# Mutating a minibinder against a peptidase M23 domain-containing protein

The target was a peptidase M23 domain-containing protein from Pseudomonadota.

Target sequence: MRKIFYALLVLSISSYVLGSQTSQAKNKIKLVYPPGAPSIATDYKSRMGVNFKLRQQDHQGIDIIGDNGQPIIAVAAGKVLEASIEKCWGPTIAIDHGKGIDGENLIALYGHLGEMFVSTGDVVKRGQLIGNLGNNHFEFRCIAQTRHLHFQLGRQFRHAQDRNGHWGHSFYLKDGSNGLNPHLYWADGKGLITCFEAGQTYPEGSITYPVPCDK

Starting binder: PPRKYTPERRARALPEALQVHAAFVRSKEAGLRSDEQFAAFYENLTDFYAKYFAGDDNLWDPNDEGQ

Backbone model:
């Protein structure tokens, strides 16, 4: 009874707060979701974790909650720099997506995966299935008990010989503690979450959403 | 790790927690049948709200380890 009451109260507060705050308040970049795009649970620079605990550092990417088996797709064409299991992050894919629309390197991390469907050295196309979410969210501390994708952008891949003493995003990226704002790179424009659709073309150096949109 | 909780960080915690909650509900419309993830998610959410509204500043993630 008390748990049901708290759940109903929480839902009411959530609707009210989201409605009253999204019109103006605090976002430099307003996010717009196309139909069927799963929402970002914890945004770039959020201090809240998907487990409702405060992070010790600002969030360096975006987290998207999903069910067991949630498909994960490549945000752009690229080359897989590494597909490996990291001790805290779990199964993780790092992809070199070439130069972004700003003319600088874009390397993406796709973290907290279940299965990985690509290997180091593979060439991938935009929208290619590269992995899924799994049931390992209680096995790896960084997945934080809630099944989700962690998607993060950086510029500087860390080679294996330089990994001593590093873990998490810093295991893969020299600049992992200074993740890029992914909302600057969406194919439809800043903050305009862009679903991948087969047969569509997208600006070179842009990204599309790392999960399929429903429809 | 410091457990200090400035008024500014406290003001951010509630709307950020509500965003996680809303994202779960939206992403799980067809998938609210996952009893394990559903139970674990709402236990963590309930614990956050209980601590937040009680004024307890121990909201940090001991398992985050700085990542």
């Amino acid at each position: 009874m008390r748990k049901i009451f708290y759940a109903l109260l929480v839902l009411s507060i959530s609707s009210y707060v989201l409605g009253s705050q999204t019109s103006q308040a605090k976002n430099k970049i307003k996010l717009v979701y196309p139909p069927g795009a799963p929402s970002i649970a914890t945004d770039y620079k959020s201090r809240m974790g998907v487990n409702f605990k405060l992070r010790q550092q600002d969030h360096q990417g975006i987290d998207i909650i999903g069910d067991n088996g949630q498909p994960i797709i490549a945000v752009a064409a690229g080359k897989v720099l590494e597909a490996s299991i990291e001790k805290c992050w779990g199964p993780t894919i790092a992809i070199d997506h070439g130069k972004g629309i700003d003319g600088e390197n874009l390397i993406a991390l796709y973290g907290h995966l279940g299965e990985m469907f690509v290997s180091t050295g593979d060439v991938v196309k935009r929208g290619q299935l590269i992995g899924n979410l799994g049931n390992n969210h209680f096995e790896f501390r960084c997945i934080a008990q809630t099944r989700h994708l962690h998607f993060q952008l950086g510029r500087q891949f860390r080679h294996a010989q330089d990994r001593n003493g590093h873990w998490g995003h810093s295991f893969y990226l020299k600049d992992g503690s200074n993740g890029l704002n992914p909302h600057l790179y969406w194919a439809d424009g800043k903050g305009l979450i862009t679903c991948f659709e087969a047969g569509q073309t997208y600006p070179e150096g842009s990204i599309t959403y790392p999960v399929p949109c429903d429809k | 790790p410091p457990r200090k909780y400035t008024p500014e960080r406290r003001a951010r915690a509630l709307p950020e927690a509500l965003q996680v909650h809303a994202a779960f509900v939206r992403s799980k419309e067809a998938g609210l049948r996952s009893d394990e993830q559903f139970a674990a998610f709402y236990e963590n959410l309930t614990d956050f709200y209980a601590k937040y509204f009680a004024g307890d500043d121990n909201l940090w993630d001991p398992n985050d380890e700085g990542q």

All structures and binding changes here were computed predictions, not measurements.

1. Binder Ala17 went to Tyr and Gln67 to Phe. Ala17 had rested against target Met48 and Phe52, while Gln67 grazed target Arg55 and His169. Honestly, the mutant looked like a large step backward in predicted binding. It could not be placed reliably, perhaps because tyrosine overfilled alanine's space. The start remained the working design.

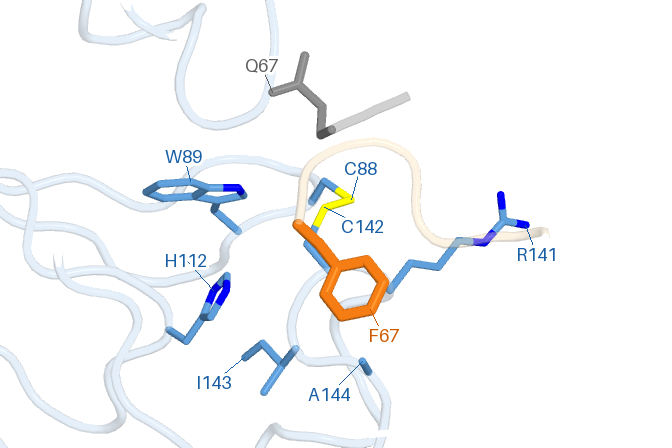
Gln67 to Phe, laid onto the earlier pose near target Trp89 and Arg141, with the old side chain gray, the new orange and target residues blue. The close-ups each come from a single predicted structure, whose polar contacts are dashed; a bond that most other predictions lack is treated as absent in the text.

2. Binder Ser27, in the first helix, went to Asp, and loop residue Arg33 to Ile. Ser27 had only brushed target Ile65, and Arg33 had no lasting partner. By the model's reckoning, this variant bound far more strongly, and it became the working design. In a shifted pose, Asp27 met target Pro38 and hydrogen-bonded to target Ser39's backbone and side chain, while Ile33 covered target Ile65. Either the hydrogen bonds or the hydrophobic contact could explain the gain.

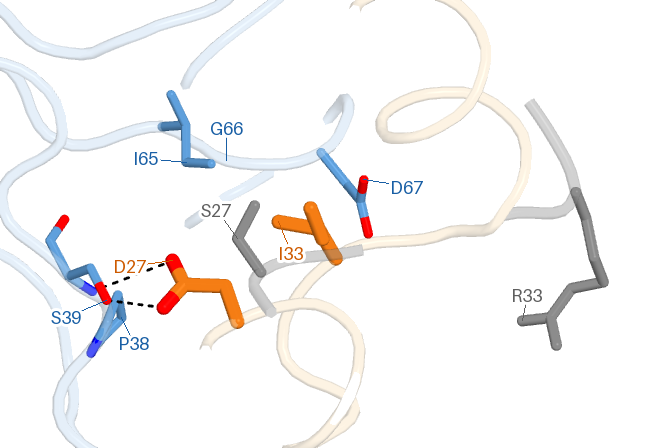
Ser27 to Asp and Arg33 to Ile, with target Pro38, Ser39 and Ile65.

3. Binder Ala13, which touched target Leu54, went to Trp, and binder Asn63, against target Arg141, went to Asp. Predicted binding stayed about level, and neither was kept. Both retained their partners, but Asp63 formed no salt bridge, so the added bulk and charge apparently bought little.

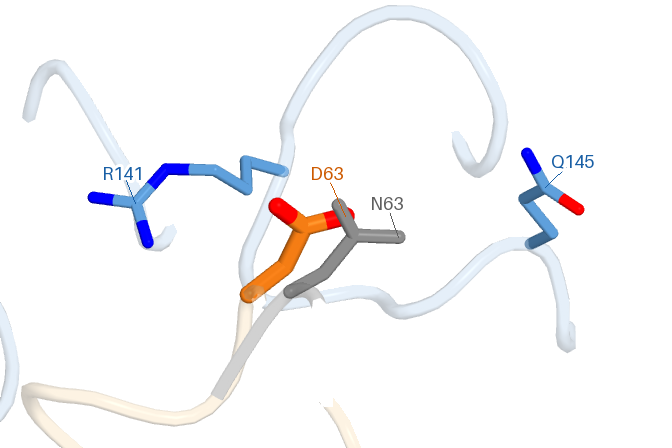
Asn63 to Asp, with target Arg141 and Gln145.

4. Binder Leu18 and Leu32, which touched target Val17 and Pro38 respectively, both went to Phe. The prediction looked like a wash, and the leucines stayed. Phe18 additionally reached target Ile13 and Tyr16, and Phe32 added target Gly36, Ala37 and Asp214. Touching more residues was evidently not enough.

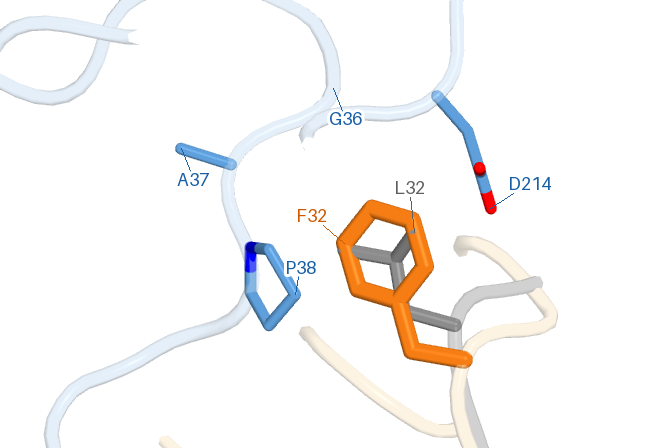
Leu32 to Phe, with target Gly36, Ala37, Pro38 and Asp214.

5. Binder Gln19, in the first helix, went to Val, having only skimmed target Gln24, Ala25 and Ala41. The model judged this a far weaker binder than the working design. Val19 lay against target Ile65. The contacts did not explain the loss, though valine's branching generally suits helices poorly.

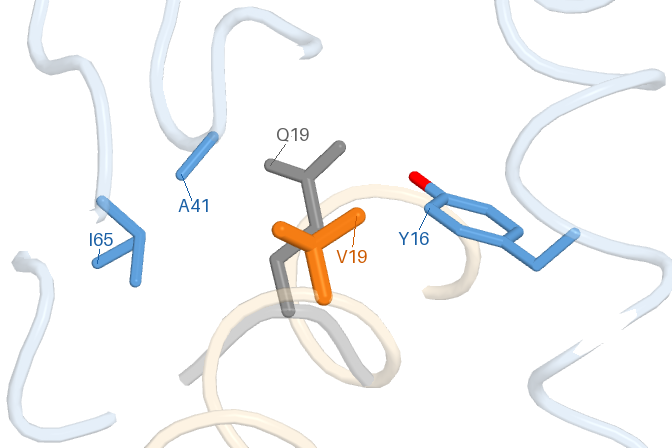
Gln19 to Val, with the old binder laid onto the new pose near target Tyr16, Ala41 and Ile65.

6. Binder Phe24 went to Tyr and Ile33 to Trp; both had leaned on target Ile65. Predicted binding dropped, and the pair was discarded. Both still touched Ile65, and Tyr24 also reached target Phe52. This hydrophobic patch may have disfavored the added hydroxyl or the bulky indole ring.

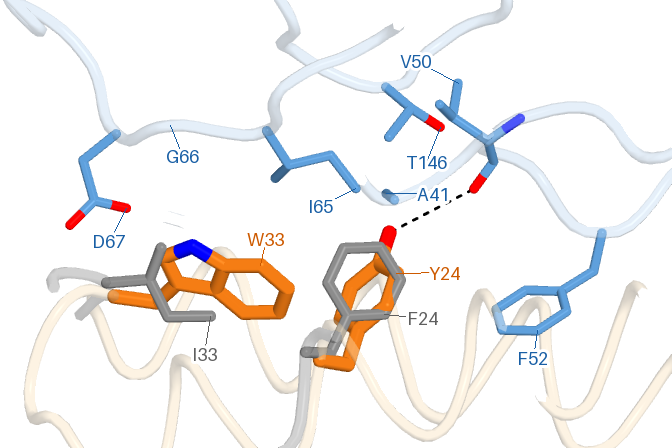
Phe24 to Tyr and Ile33 to Trp, with target Phe52 and Ile65.

7. Binder His21 went to Ile. The histidine had hydrogen-bonded to target Ser14 and touched target Val17. Frankly, the prediction looked like a big step backward. The binder sat differently, with Ile21 against target Phe52. Isoleucine's side chain cannot hydrogen-bond, so a tether to the target's helix was probably lost.

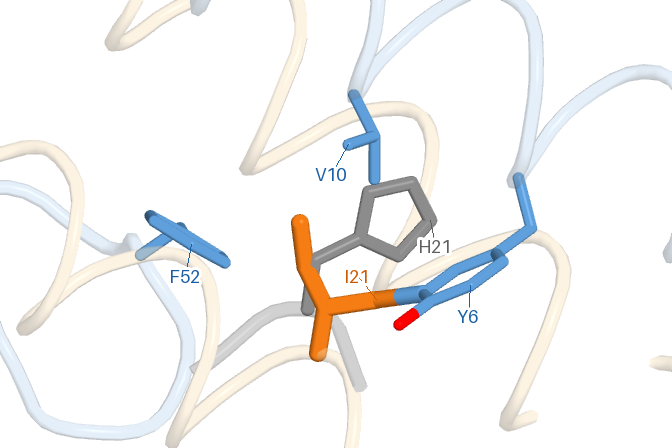
His21 to Ile, with the old binder laid onto the new pose near target Tyr6, Val10 and Phe52.

8. Binder Glu16 went to Ser and Asp64 to Tyr. Both had hydrogen-bonded to the target's backbone, Glu16 at Arg47 and Met48, and Asp64 at Gln56. By the model's reckoning, this variant was far weaker. In a different pose, Ser16 bonded to target Ala41's backbone and Tyr64 found no stable partner. Either acid may have been an anchor.

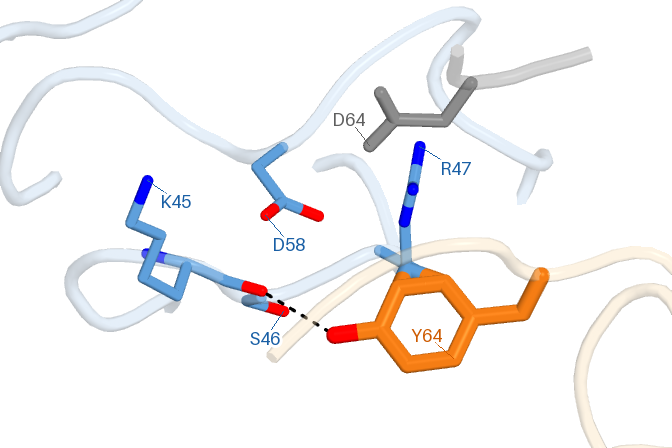
Asp64 to Tyr, with the old binder laid onto the new pose near target Lys45, Arg47 and Asp58.

9. Binder Arg9 went to Pro and Ile33 to Leu. Arg9 had sat near the target's similarly charged Arg47, touching its Leu54 and bonding to its Arg55 backbone; Ile33 had covered target Ile65. Computed binding fell sharply. The pose changed, leaving Pro9 without steady contact and Leu33 on target Phe138. Proline may have disturbed the first helix, though its effect was not isolated.

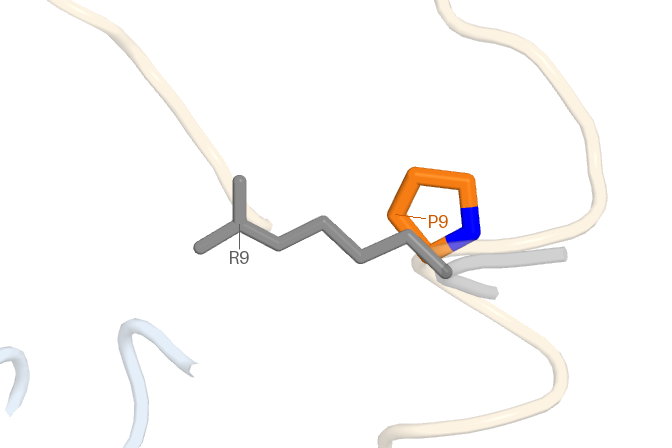
Arg9 to Pro, with the old binder laid onto the new pose and no target residue close enough to draw.

10. Binder Phe24 and Glu65 both went to Ser. Phe24 had touched target Ile65, while Glu65 salt-bridged target Arg141 and lay against target Trp167. The mutant looked like a major predicted setback. No dependable pose emerged, plausibly because serine could replace neither a hydrophobic ring nor a charge.

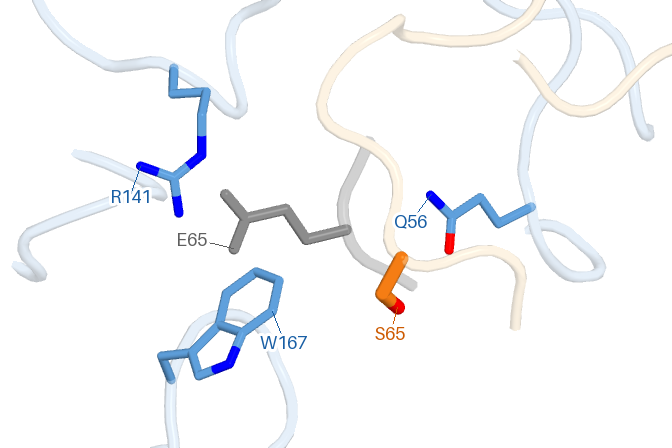
Glu65 to Ser, laid onto the earlier pose near target Gln56, Arg141 and Trp167.

11. Binder Arg9, still beside target Arg47, went to Glu, and second-helix Leu45, against target Phe52, went to Ala. The model rated this a stronger binder, and it became the working design. Glu9 formed a salt bridge with Arg47, and Ala45 still touched Phe52. Turning repulsion into attraction likely helped, although the smaller alanine may also have contributed.

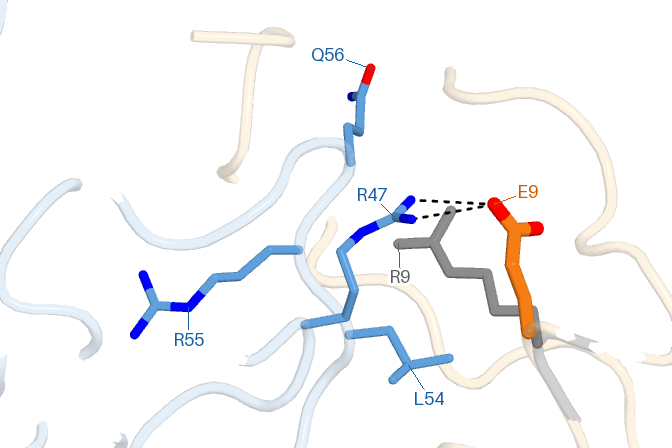
Arg9 to Glu, with target Arg47, Leu54 and Arg55.

12. Binder Val20 went to Thr and Asp64 to Gln. Val20 had nestled among target Ala41, Met48, Val50 and Phe52, while Asp64 held target Gln56's backbone. Predicted binding held roughly steady, and neither was kept. Thr20 hydrogen-bonded to target Ala41's backbone and Gln64 to target Arg55, perhaps just offsetting the contacts given up.

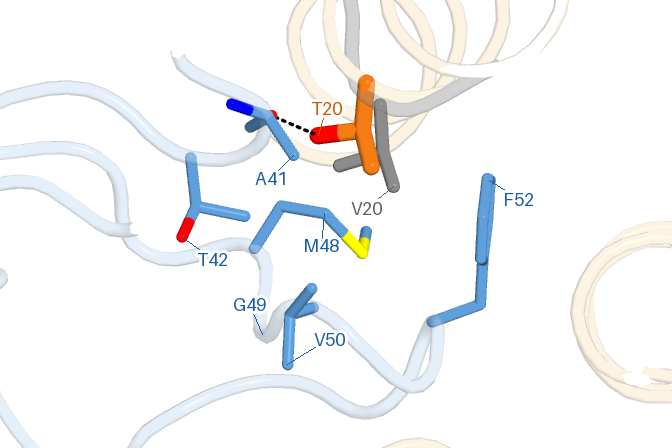
Val20 to Thr, with target Ala41, Thr42 and Phe52.

13. Binder loop residue Trp60, lying along target Leu54, Arg55 and Gln56, went to Tyr. Honestly, the prediction looked like a wash, and Trp60 stayed. Tyrosine touched the same residues, suggesting that either aromatic ring sufficed.

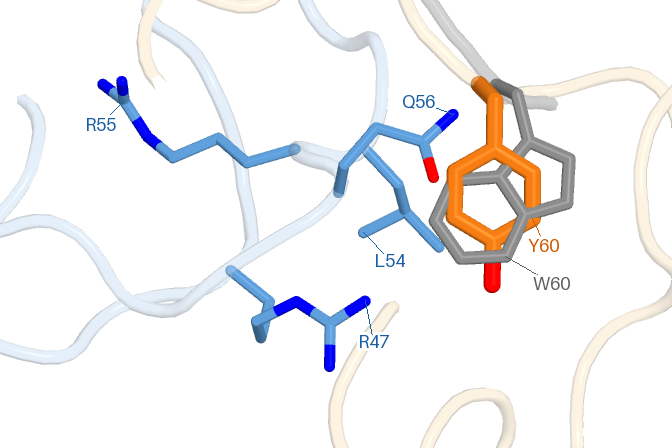
Trp60 to Tyr, with target Leu54, Arg55 and Gln56.

14. Binder Glu16 went to Trp and Glu29 to Ile. Glu16 had held the backbone of target Arg47 and Met48, and Glu29 had touched target Leu18. By the model's reckoning, this variant was far weaker than the working design. Its placement was uncertain. As in mutant 8, losing Glu16's hydrogen bonds was a plausible but unisolated cause.

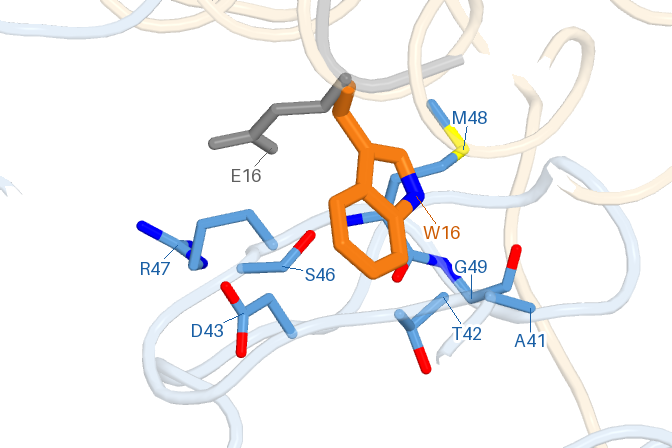
Glu16 to Trp, laid onto the earlier pose near target Ser46, Arg47 and Met48.

15. Binder Tyr5, in the opening loop and scarcely reaching target Leu54, went to Leu. Predicted binding rose, making this the working design. Leu5 settled against Leu54, probably a better hydrophobic fit, and binder Glu65 regained its salt bridge with target Arg141.

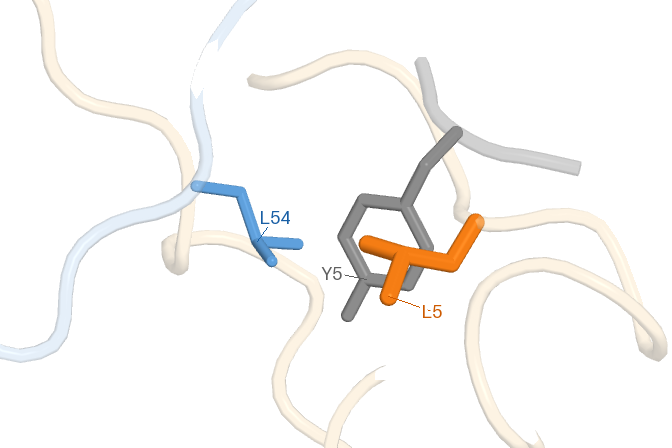
Tyr5 to Leu, with target Leu54.

16. In the binder's second helix, Ala45 went to Trp and Ala50 to Val. They had touched target Phe52 and Tyr6, respectively. The mutant looked like a large step backward in the prediction. The pose shifted, with Trp45 against target Ile13 and Phe52 and Val50 lacking a steady partner. The extra bulk probably displaced the helix.

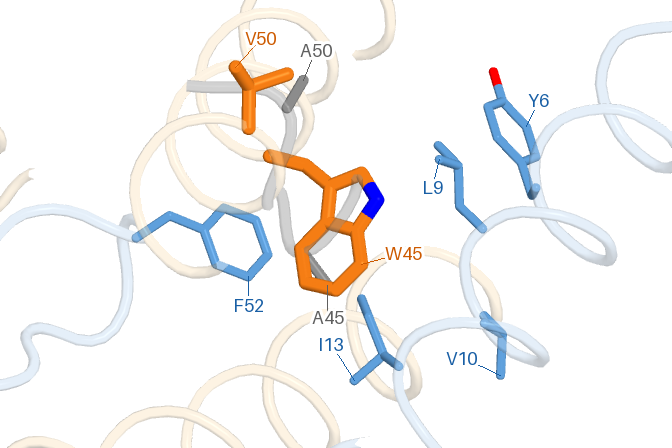
Ala45 to Trp and Ala50 to Val, with target Tyr6, Ile13 and Phe52.

17. Binder Val20, amid target Ala41, Met48, Val50 and Phe52, went to Glu, as did binder Asn63, beside target Arg141. The model rated this about as good a binder as the working design, which was retained. Glu20 traded target Met48 for Thr42, and Glu63 touched Arg141 without a salt bridge. Glutamate's hydrocarbon stem may have stood in for valine.

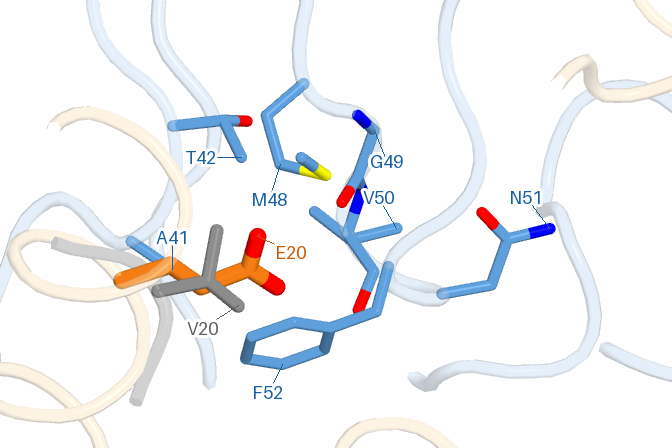
Val20 to Glu, with target Ala41, Thr42, Val50 and Phe52.

The best design was mutant 15, carrying Tyr5 to Leu, Arg9 to Glu, Ser27 to Asp, Arg33 to Ile and Leu45 to Ala. It was predicted to bind far better than the start, with a confidently modelled interface.

Final binder: PPRKLTPEERARALPEALQVHAAFVRDKEAGLISDEQFAAFYENATDFYAKYFAGDDNLWDPNDEGQ

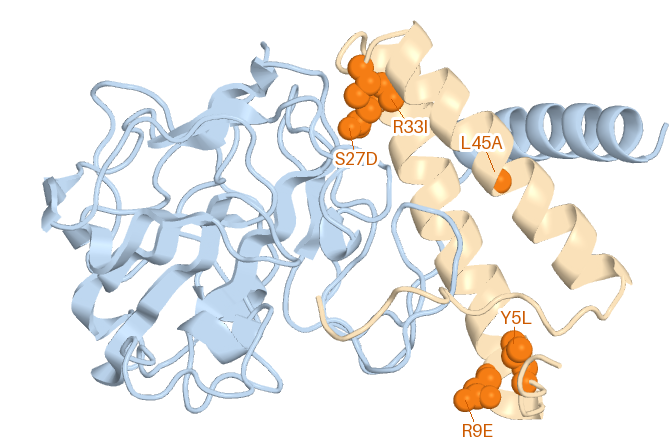
The final complex, with the target pale blue, the binder pale orange and side chains that differ from the start as orange spheres.

The predictions favored hydrophobic side chains on the target's nonpolar spots: binder Leu5 on target Leu54, and binder Phe24 and Ile33 on target Ile65. Against target Phe52, they favored designs with small residues at binder positions 17 and 45. They also favored well-matched polar partners: binder Glu9 with target Arg47, binder His21 with target Ser14, binder Asp27 with target Ser39, binder Glu65 with target Arg141, and binder Glu16 with the backbone of target Arg47 and Met48. Most of these preferences were inferred from paired mutations.

Binder positions 13, 18, 20, 32, 60 and 63 tolerated the mutations tried without predicted gain. The clearest things to avoid were Gln19 to Val and His21 to Ile, each tested alone. The paired mutants also argued against proline in the first helix, bulk in place of the alanines facing target Phe52, and replacing binder Glu16 or Phe24.